A tyrosine in a surface loop, flanked by two asparagines, is the landmark of this site on a response regulator receiver protein from Paenibacillus. Its ring offers a binder a broad surface to lean against, while its neighbors offer hydrogen bonds.

The target sequence: MRIASEQVHNLYDFEVEKDILFFKVNRQGLVSFHGVNYNLKKPMTREQLAKLTQEGTFAAVASNCYVNLQKVISMNEDSVCLGRDATEYKNLPLSKRQLQGLKSRIVATHRISS

The starting design, a 73-residue minibinder: NNEPPRDFETEEQGELFLELKRENRPTYERYGMSESAFERLAARFILRNRDRSLAAIHRAFARELAREIRRRQ

Predicted structure:
Amino acid sequence: MRIASEQVHNLYDFEVEKDILFFKVNRQGLVSFHGVNYNLKKPMTREQLAKLTQEGTFAAVASNCYVNLQKVISMNEDSVCLGRDATEYKNLPLSKRQLQGLKSRIVATHRISS
Amino acid sequence: NNEPPRDFETEEQGELFLELKRENRPTYERYGMSESAFERLAARFILRNRDRSLAAIHRAFARELAREIRRRQ
């Protein structure tokens, strides 16, 4: 049903922002979504990816890697800790430059909301 | 986290997983089941039953969830 398919697409977008810690895109548009307890892959068009990233919830740390700013728990010298809390998380290795860029995005977001 | 991630084998398994989360959120929240506990239950159930049609898995999940809620009460 066309209506049910459209609602599934919208729900997909909503659940990604809530649940997904980071995602990676390959050159063919296949997206690997990484949640705390699951990983799933879905092909996405450029328009679908633009919709996912237009709200600023996900920050590009590389051309093919996006981190959910709402899921950052902490950062260290070589990775970012992403998750729900200190007991439910994943570490994503990043370069020093990528970590500094991510830190700047987090500081900018806090400054805007204050 | 200490558990390996649950990699779905098909796009449709992932879609079913997300649908089960949406449909059952009021229920598992009402009975005090954490989202992580629900996610582990649902992902494991889908993969364990991968030989069945997605519709059959969807229908059977309600009983699995009810059983797990009873065990936790």

That tyrosine is the target's Tyr38, and the binder initially met it with Phe8 from an N-terminal loop, Phe17 from helix 1 and Glu39 from helix 2. A script chose the mutations, and each mutant was built from and compared with the working design, the best one so far. All structures and effects on binding described here were predicted by computer, and none was measured.

## Ser36 and Arg40 in helix 2

The double mutant p.Ser36Asn/p.Arg40Tyr was predicted to bind more weakly than the starting design. The binder's Ser36 had hydrogen-bonded to target Asn37 and Glu88, and its Arg40 had rested against the same asparagine. The mutant could not be placed reliably on the target, so its contacts were unknown, and neither mutation could be blamed alone.

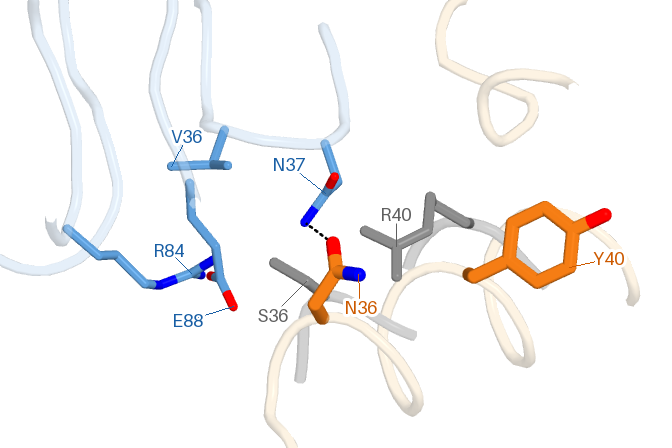
The p.Ser36Asn/p.Arg40Tyr mutations near target Asn37 and Glu88, with old side chains in gray, new ones in orange and target residues in blue. Each close-up shows one of several predicted models, with close polar atoms joined by dashes; the text follows the consensus of the predictions, so the two can differ.

## Tryptophan at position 21

In helix 1, p.Lys21Trp was computed to be strongly unfavorable. The lysine had formed a salt bridge with target Asp19, despite lying near the target's positive Arg84. Tryptophan removes the charge and adds a large ring, either of which may have hurt, though no dependable model of the complex emerged.

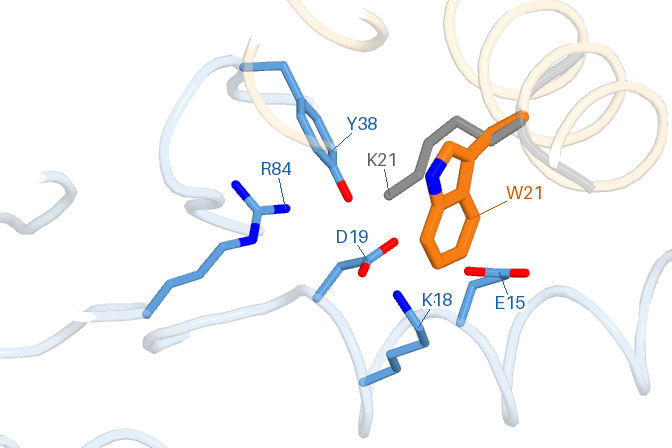
The p.Lys21Trp mutant laid onto the earlier pose, near target Asp19, Tyr38 and Arg84.

## Histidine at position 21

A smaller ring, p.Lys21His, underperformed in silico as well, though less severely. Its binding position was also uncertain. Histidine is shorter than lysine and mostly uncharged at neutral pH, so both substitutions suggested that a positive charge reaching target Asp19 was valuable. The binder kept Lys21.

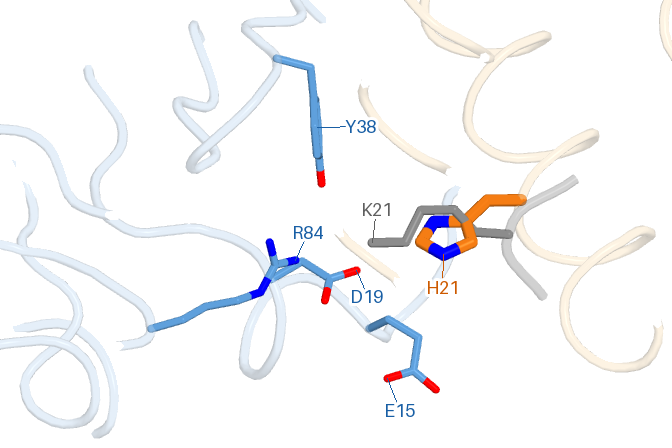
The p.Lys21His mutation beside target Asp19, Tyr38 and Arg84.

## Leu18 and Glu35 together

Combining changes in two helices, p.Leu18Lys/p.Glu35Val was predicted to destabilize the complex. The binder's Leu18 had nestled against target Tyr12 and Leu40, while its Glu35 had formed salt bridges with target Lys18 and Arg84. The pair thus put a charge on a greasy patch and a greasy group among charges. With no trustworthy structure for the mutant, the share of each remained unclear.

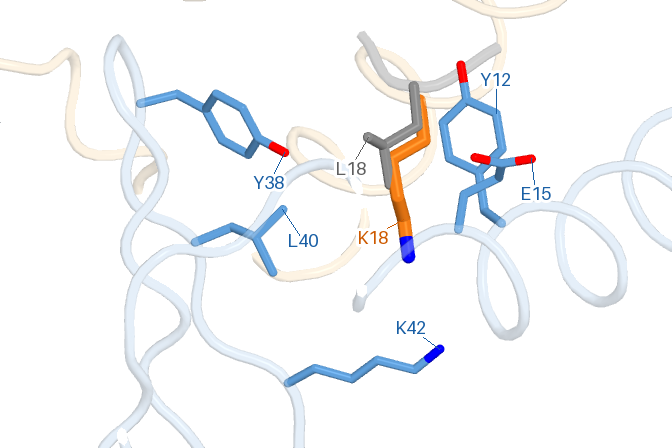
The p.Leu18Lys mutation among target Tyr12, Tyr38 and Leu40.

## Tryptophan at position 8

With p.Phe8Trp, the design was predicted to bind far more weakly. In the binder's loop, Phe8 had laid its ring against target Tyr38 and joined target Asn39 through a backbone-to-backbone hydrogen bond. The mutant's placement was unresolved, but since tryptophan is also aromatic, its extra bulk was a plausible cause.

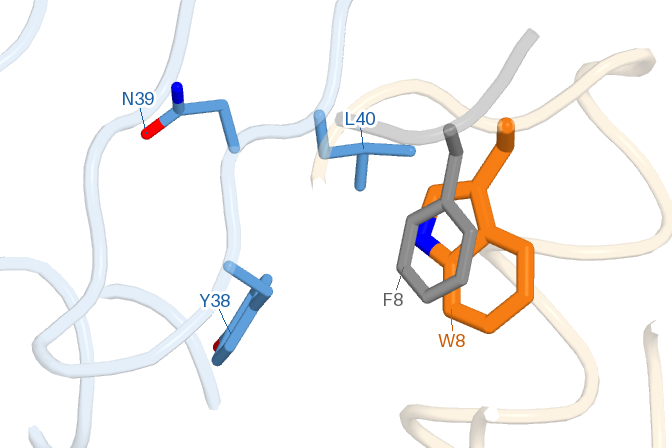
The p.Phe8Trp mutation next to target Tyr38, Asn39 and Leu40.

## Asparagine at position 18

The single mutation p.Leu18Asn was computed to be unfavorable and yielded no reliable binding geometry. Asparagine is close to leucine in size, but its amide needs hydrogen-bond partners and is costly to bury. The result suggested that the patch formed by target Tyr12 and Leu40 preferred a hydrophobic partner on helix 1.

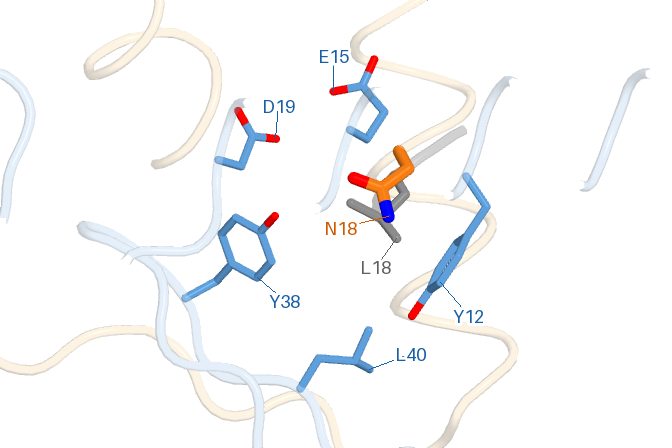
The p.Leu18Asn mutation facing target Tyr12, Tyr38 and Leu40.

## Aspartate at position 11

Shortening an acid in helix 1 with p.Glu11Asp gave a mutant that underperformed in silico. The glutamate had lain along target Lys42 and formed a salt bridge with it, whereas aspartate only grazed target Lys41, Lys42 and Pro43. With one methylene fewer, it apparently lost the charge pairing and offered little in exchange.

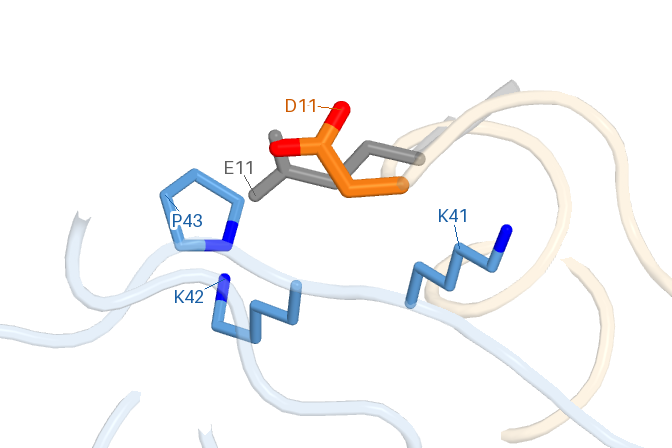
The p.Glu11Asp mutation by target Lys41, Lys42 and Pro43.

## Proline at position 8

Back in the loop, p.Phe8Pro was predicted to destabilize the complex severely, leaving no clear bound arrangement. Proline has no aromatic ring to set against target Tyr38. It also restricts the backbone and lacks an amide hydrogen, which may have disturbed the pairing with target Asn39.

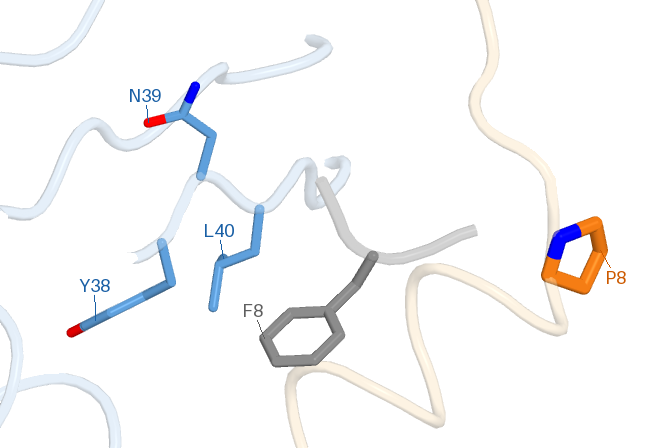
The p.Phe8Pro mutant superimposed on the earlier pose, with target Tyr38, Asn39 and Leu40.

## Glutamate at position 25

The charge reversal p.Arg25Glu left predicted binding about the same. On helix 1, the arginine had formed a salt bridge with target Glu15 while sitting near the target's positive Lys18, and the glutamate made no lasting contact. Losing an attraction and a repulsion together may have evened out. The starting sequence remained the working design.

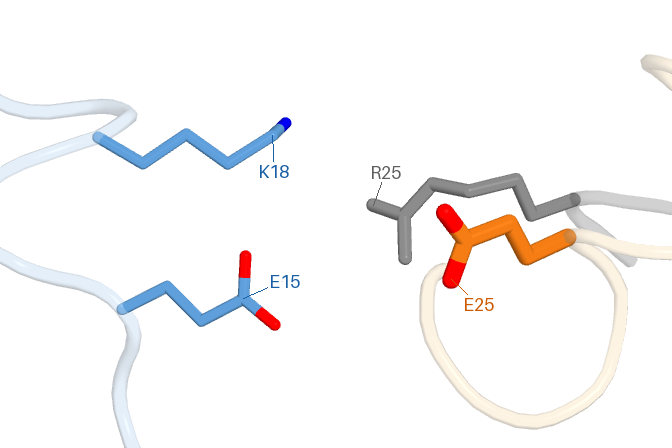
The p.Arg25Glu mutation with target Glu15 and Lys18.

## Aspartate at position 35

Trimming a helix 2 side chain with p.Glu35Asp was computed to be favorable, and this mutant became the working design. The glutamate's salt bridges to target Lys18 and Arg84 disappeared, as did its packing against Arg84, while the aspartate stayed near the target's negative Asp19. These contacts did not explain the gain.

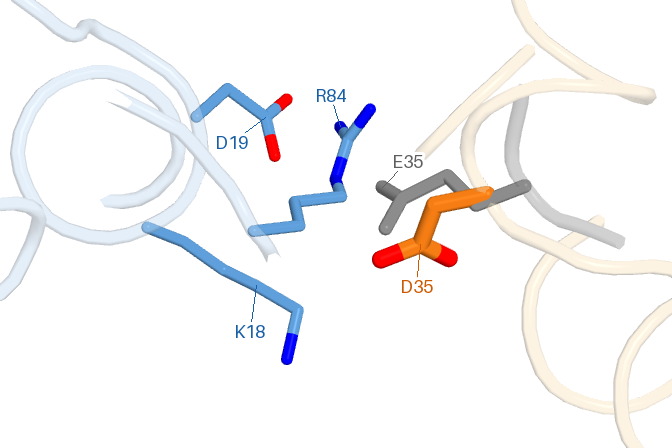
The p.Glu35Asp mutation amid target Lys18, Asp19 and Arg84.

## Phenylalanine at position 14

The p.Gly14Phe mutant underperformed the new working design by a wide margin in silico. This helix 1 glycine had only brushed target Leu40, which can look like an invitation to add bulk. The mutant had no credible fit, however, suggesting that there was too little room for a ring.

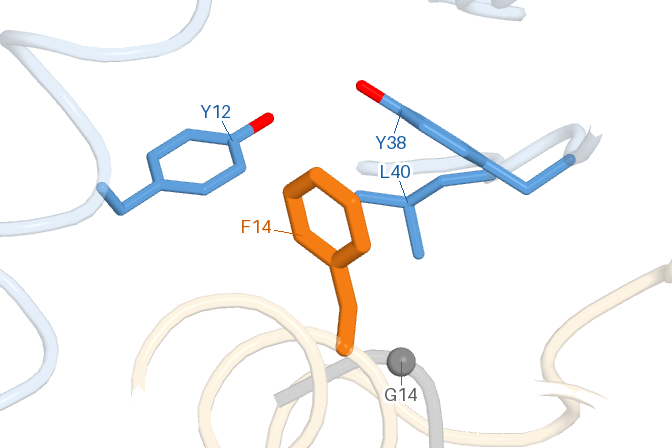
The p.Gly14Phe mutation near target Tyr12, Tyr38 and Leu40.

## Arginine at position 39

Reversing a charge on helix 2 with p.Glu39Arg was computed to be highly unfavorable. Although close to target Asp19, the glutamate had hydrogen-bonded to target Asn37, pressed against Asn37 and Tyr38, and formed a salt bridge with Arg84. An arginine would probably repel that last partner and crowd the others, but the mutant's position was too uncertain to confirm this.

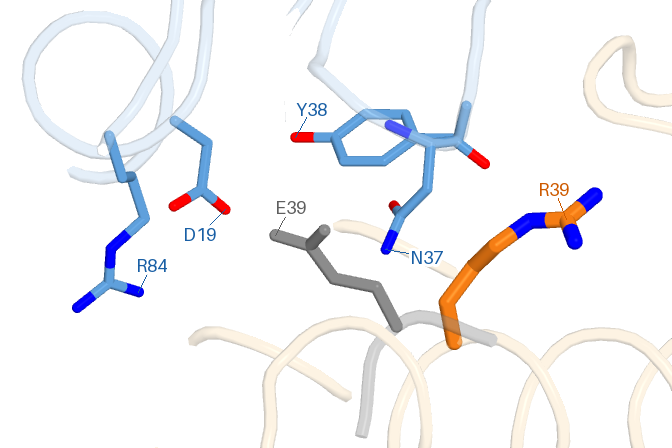
The p.Glu39Arg mutation among target Asp19, Asn37, Tyr38 and Arg84.

## Tyrosine at position 25

A design carrying p.Arg25Tyr was predicted to bind more weakly. The arginine's contacts with target Glu15 and Lys18 vanished, and tyrosine found no consistent partner. Elsewhere, binder Glu15 left target Tyr12, binder Asp35 moved away from target Asp19, and binder Asp7 settled against target Asn39. Since glutamate at position 25 had shed the same salt bridge without penalty, that loss alone seemed an unlikely explanation.

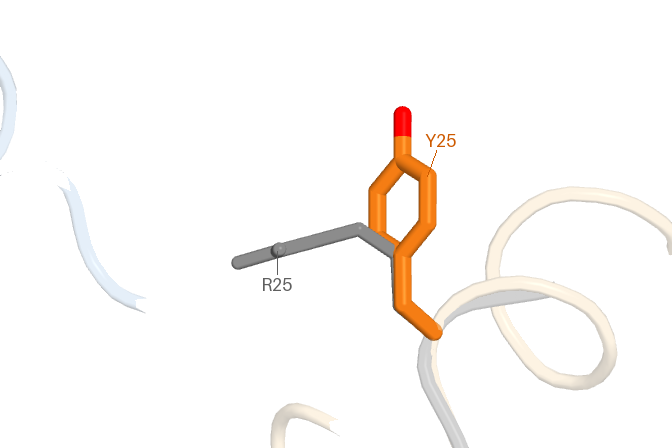
The p.Arg25Tyr mutation with the old binder laid onto the new pose and no target residue close enough to draw.

## Valine at position 11

The p.Glu11Val mutation was predicted to stabilize the complex and was carried forward alongside Asp35. It traded the salt bridge to target Lys42 for packing against target Lys41 and Pro43. Proline's ring and lysine's hydrocarbon stem suit a small nonpolar group, so valine may have supplied the compensation that aspartate had not.

Other contacts shifted too. Binder Asp35 and Arg40 gained salt bridges to target Lys18 and Glu88, respectively, and binder Asp7 leaned onto target Asn39. Meanwhile, binder Phe8 lost its contact with target Tyr38, and binder Glu15 parted from target Tyr12.

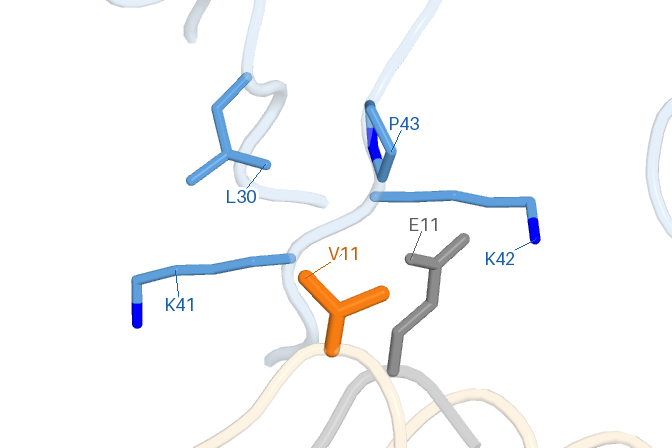
The p.Glu11Val mutation beside target Leu30, Lys41, Lys42 and Pro43.

## Phe8 and Phe17 together

Replacing two phenylalanines through p.Phe8Ile/p.Phe17Trp produced a design predicted to bind much more weakly. In the working design, Phe8 had touched target Leu40 and paired with the backbone of target Asn39, while Phe17 had sat against target Tyr38. No convincing complex was obtained. The loss echoed the earlier substitutions of Phe8, but the new tryptophan could also have contributed.

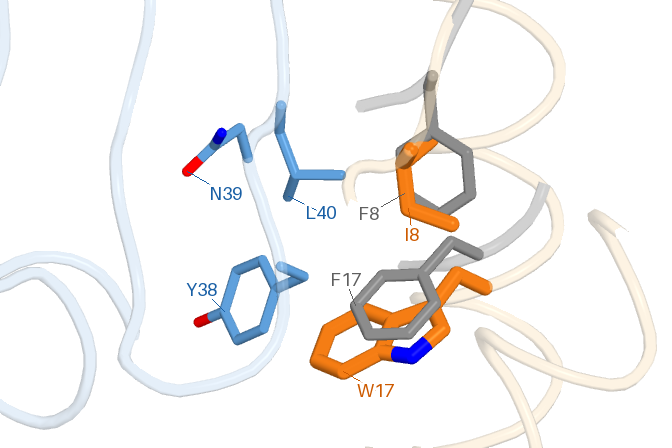
The p.Phe8Ile/p.Phe17Trp mutations around target Tyr38, Asn39 and Leu40.

## Pro5 and Asp35 together

The pair p.Pro5Ala/p.Asp35Glu outperformed the working design in silico and replaced it, restoring the original residue at position 35. The loop proline had only skimmed target Asn39 and Lys90, whereas alanine tucked against target Asn37 and Tyr38, perhaps helped by a freer backbone. Binder Phe8 regained target Tyr38, and binder Leu18 reached target Phe14.

The restored Glu35 kept the salt bridge to target Lys18 but lay near the target's negative Glu15 as well as Asp19. Neither mutation was tried alone in this background, so the credit belonged to the pair.

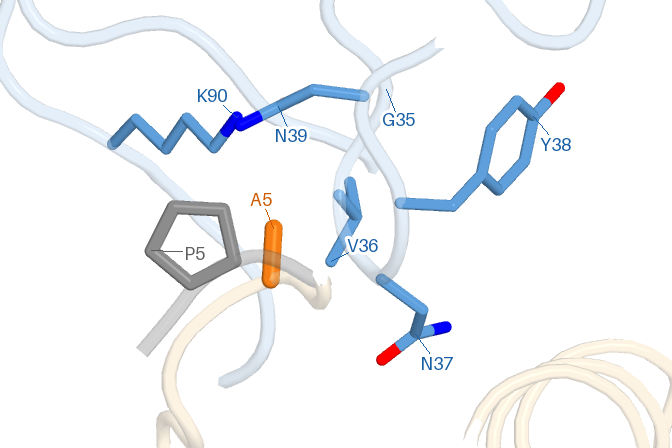
The p.Pro5Ala mutation near target Asn37, Tyr38, Asn39 and Lys90.

## Asparagine at position 7

Swapping an acid for its amide, p.Asp7Asn was computed to be roughly neutral. Both loop residues lay against target Asn39 and hydrogen-bonded to it, suggesting that this contact did not need a charge. The working design retained Asp7.

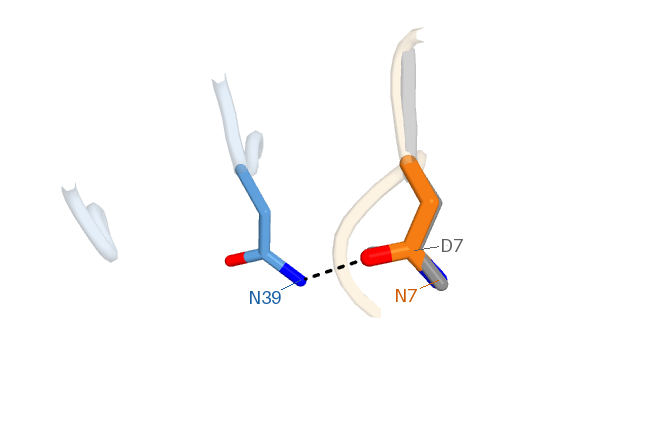
The p.Asp7Asn mutation next to target Asn39.

## Lysine at position 3

Near the binder's N terminus, p.Glu3Lys made little difference to predicted binding and was not kept. The glutamate had made only glancing contact with target Val36, and the lysine had no persistent partner. Charge probably mattered little at this fringe of the interface.

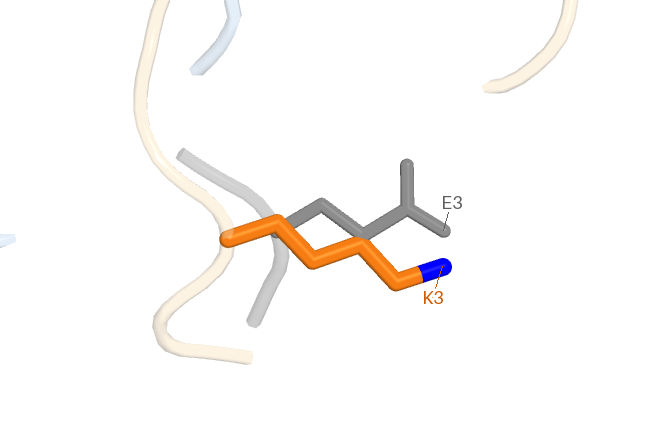
The p.Glu3Lys mutation, with no target residue near enough to be shown.

## Threonine at position 22

With p.Arg22Thr in helix 1, the binder was predicted to bind more tightly, and the mutation was adopted. The arginine had touched target Leu11 in the starting design but by now had no regular contact. Threonine fitted against target Tyr12 and hydrogen-bonded to the backbone of target Asp13, roles that suit its methyl and hydroxyl groups. Binder Glu15 and Leu18 also picked up target Tyr12, and binder Glu19 met target Asn10, suggesting that the shorter side chain let the helix settle closer.

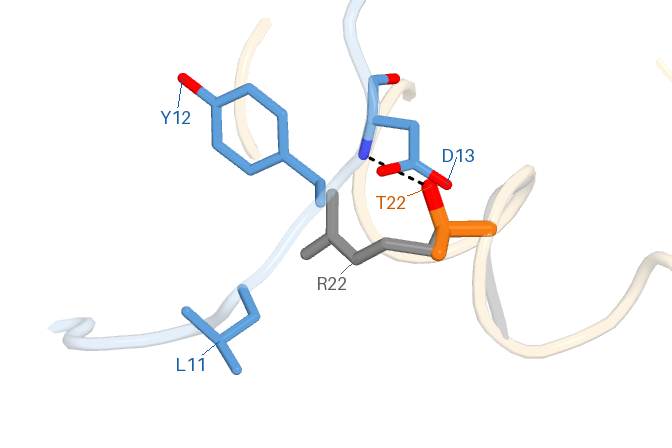
The p.Arg22Thr mutation by target Leu11, Tyr12 and Asp13, with the old binder laid onto the new pose.

## What the predictions favored

That mutant was the best design overall, differing from the start by p.Pro5Ala/p.Glu11Val/p.Arg22Thr. It far outperformed the starting design in silico, and its interface was modelled with confidence.

The final sequence: NNEPARDFETVEQGELFLELKTENRPTYERYGMSESAFERLAARFILRNRDRSLAAIHRAFARELAREIRRRQ

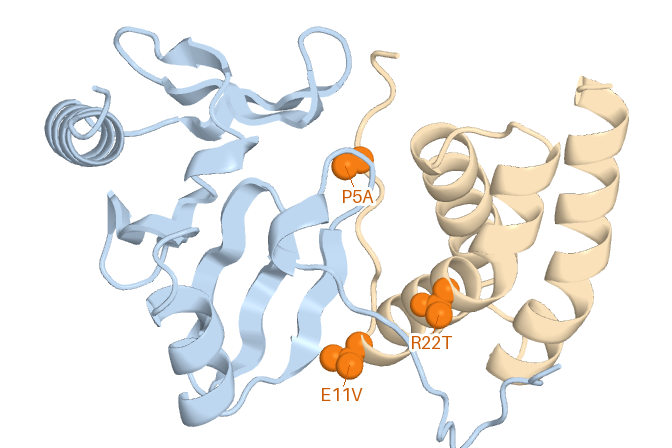
The whole final complex, with the target in pale blue, the binder in pale orange and the side chains that differ from the start as orange spheres.

The predictions favored a hydrophobic center, with binder Phe8 and Phe17 against target Tyr38 and binder Leu18 among target Tyr12, Phe14 and Leu40. Beside it, the backbone of binder Arg6 and Phe8 paired with the target's Asn37 to Asn39 stretch. The preferred charges were a positive Lys21 facing target Asp19 and a negative Glu39 facing target Arg84. Binder Ser36 and Arg40 added contacts with target Asn37 and Glu88, and an acid at position 35 met target Lys18, though its best length was unsettled.

Around that center, the models favored compact side chains: valine at binder position 11, threonine at 22 and, as part of a double mutation, alanine at 5. Charge changes at positions 3, 7 and 25 were tolerated without gain. The predictions argued against replacing Phe8, making Leu18 polar, shortening position 11 to aspartate, reversing the charge of Glu39, or putting aromatic rings at binder positions 14, 21 and 25.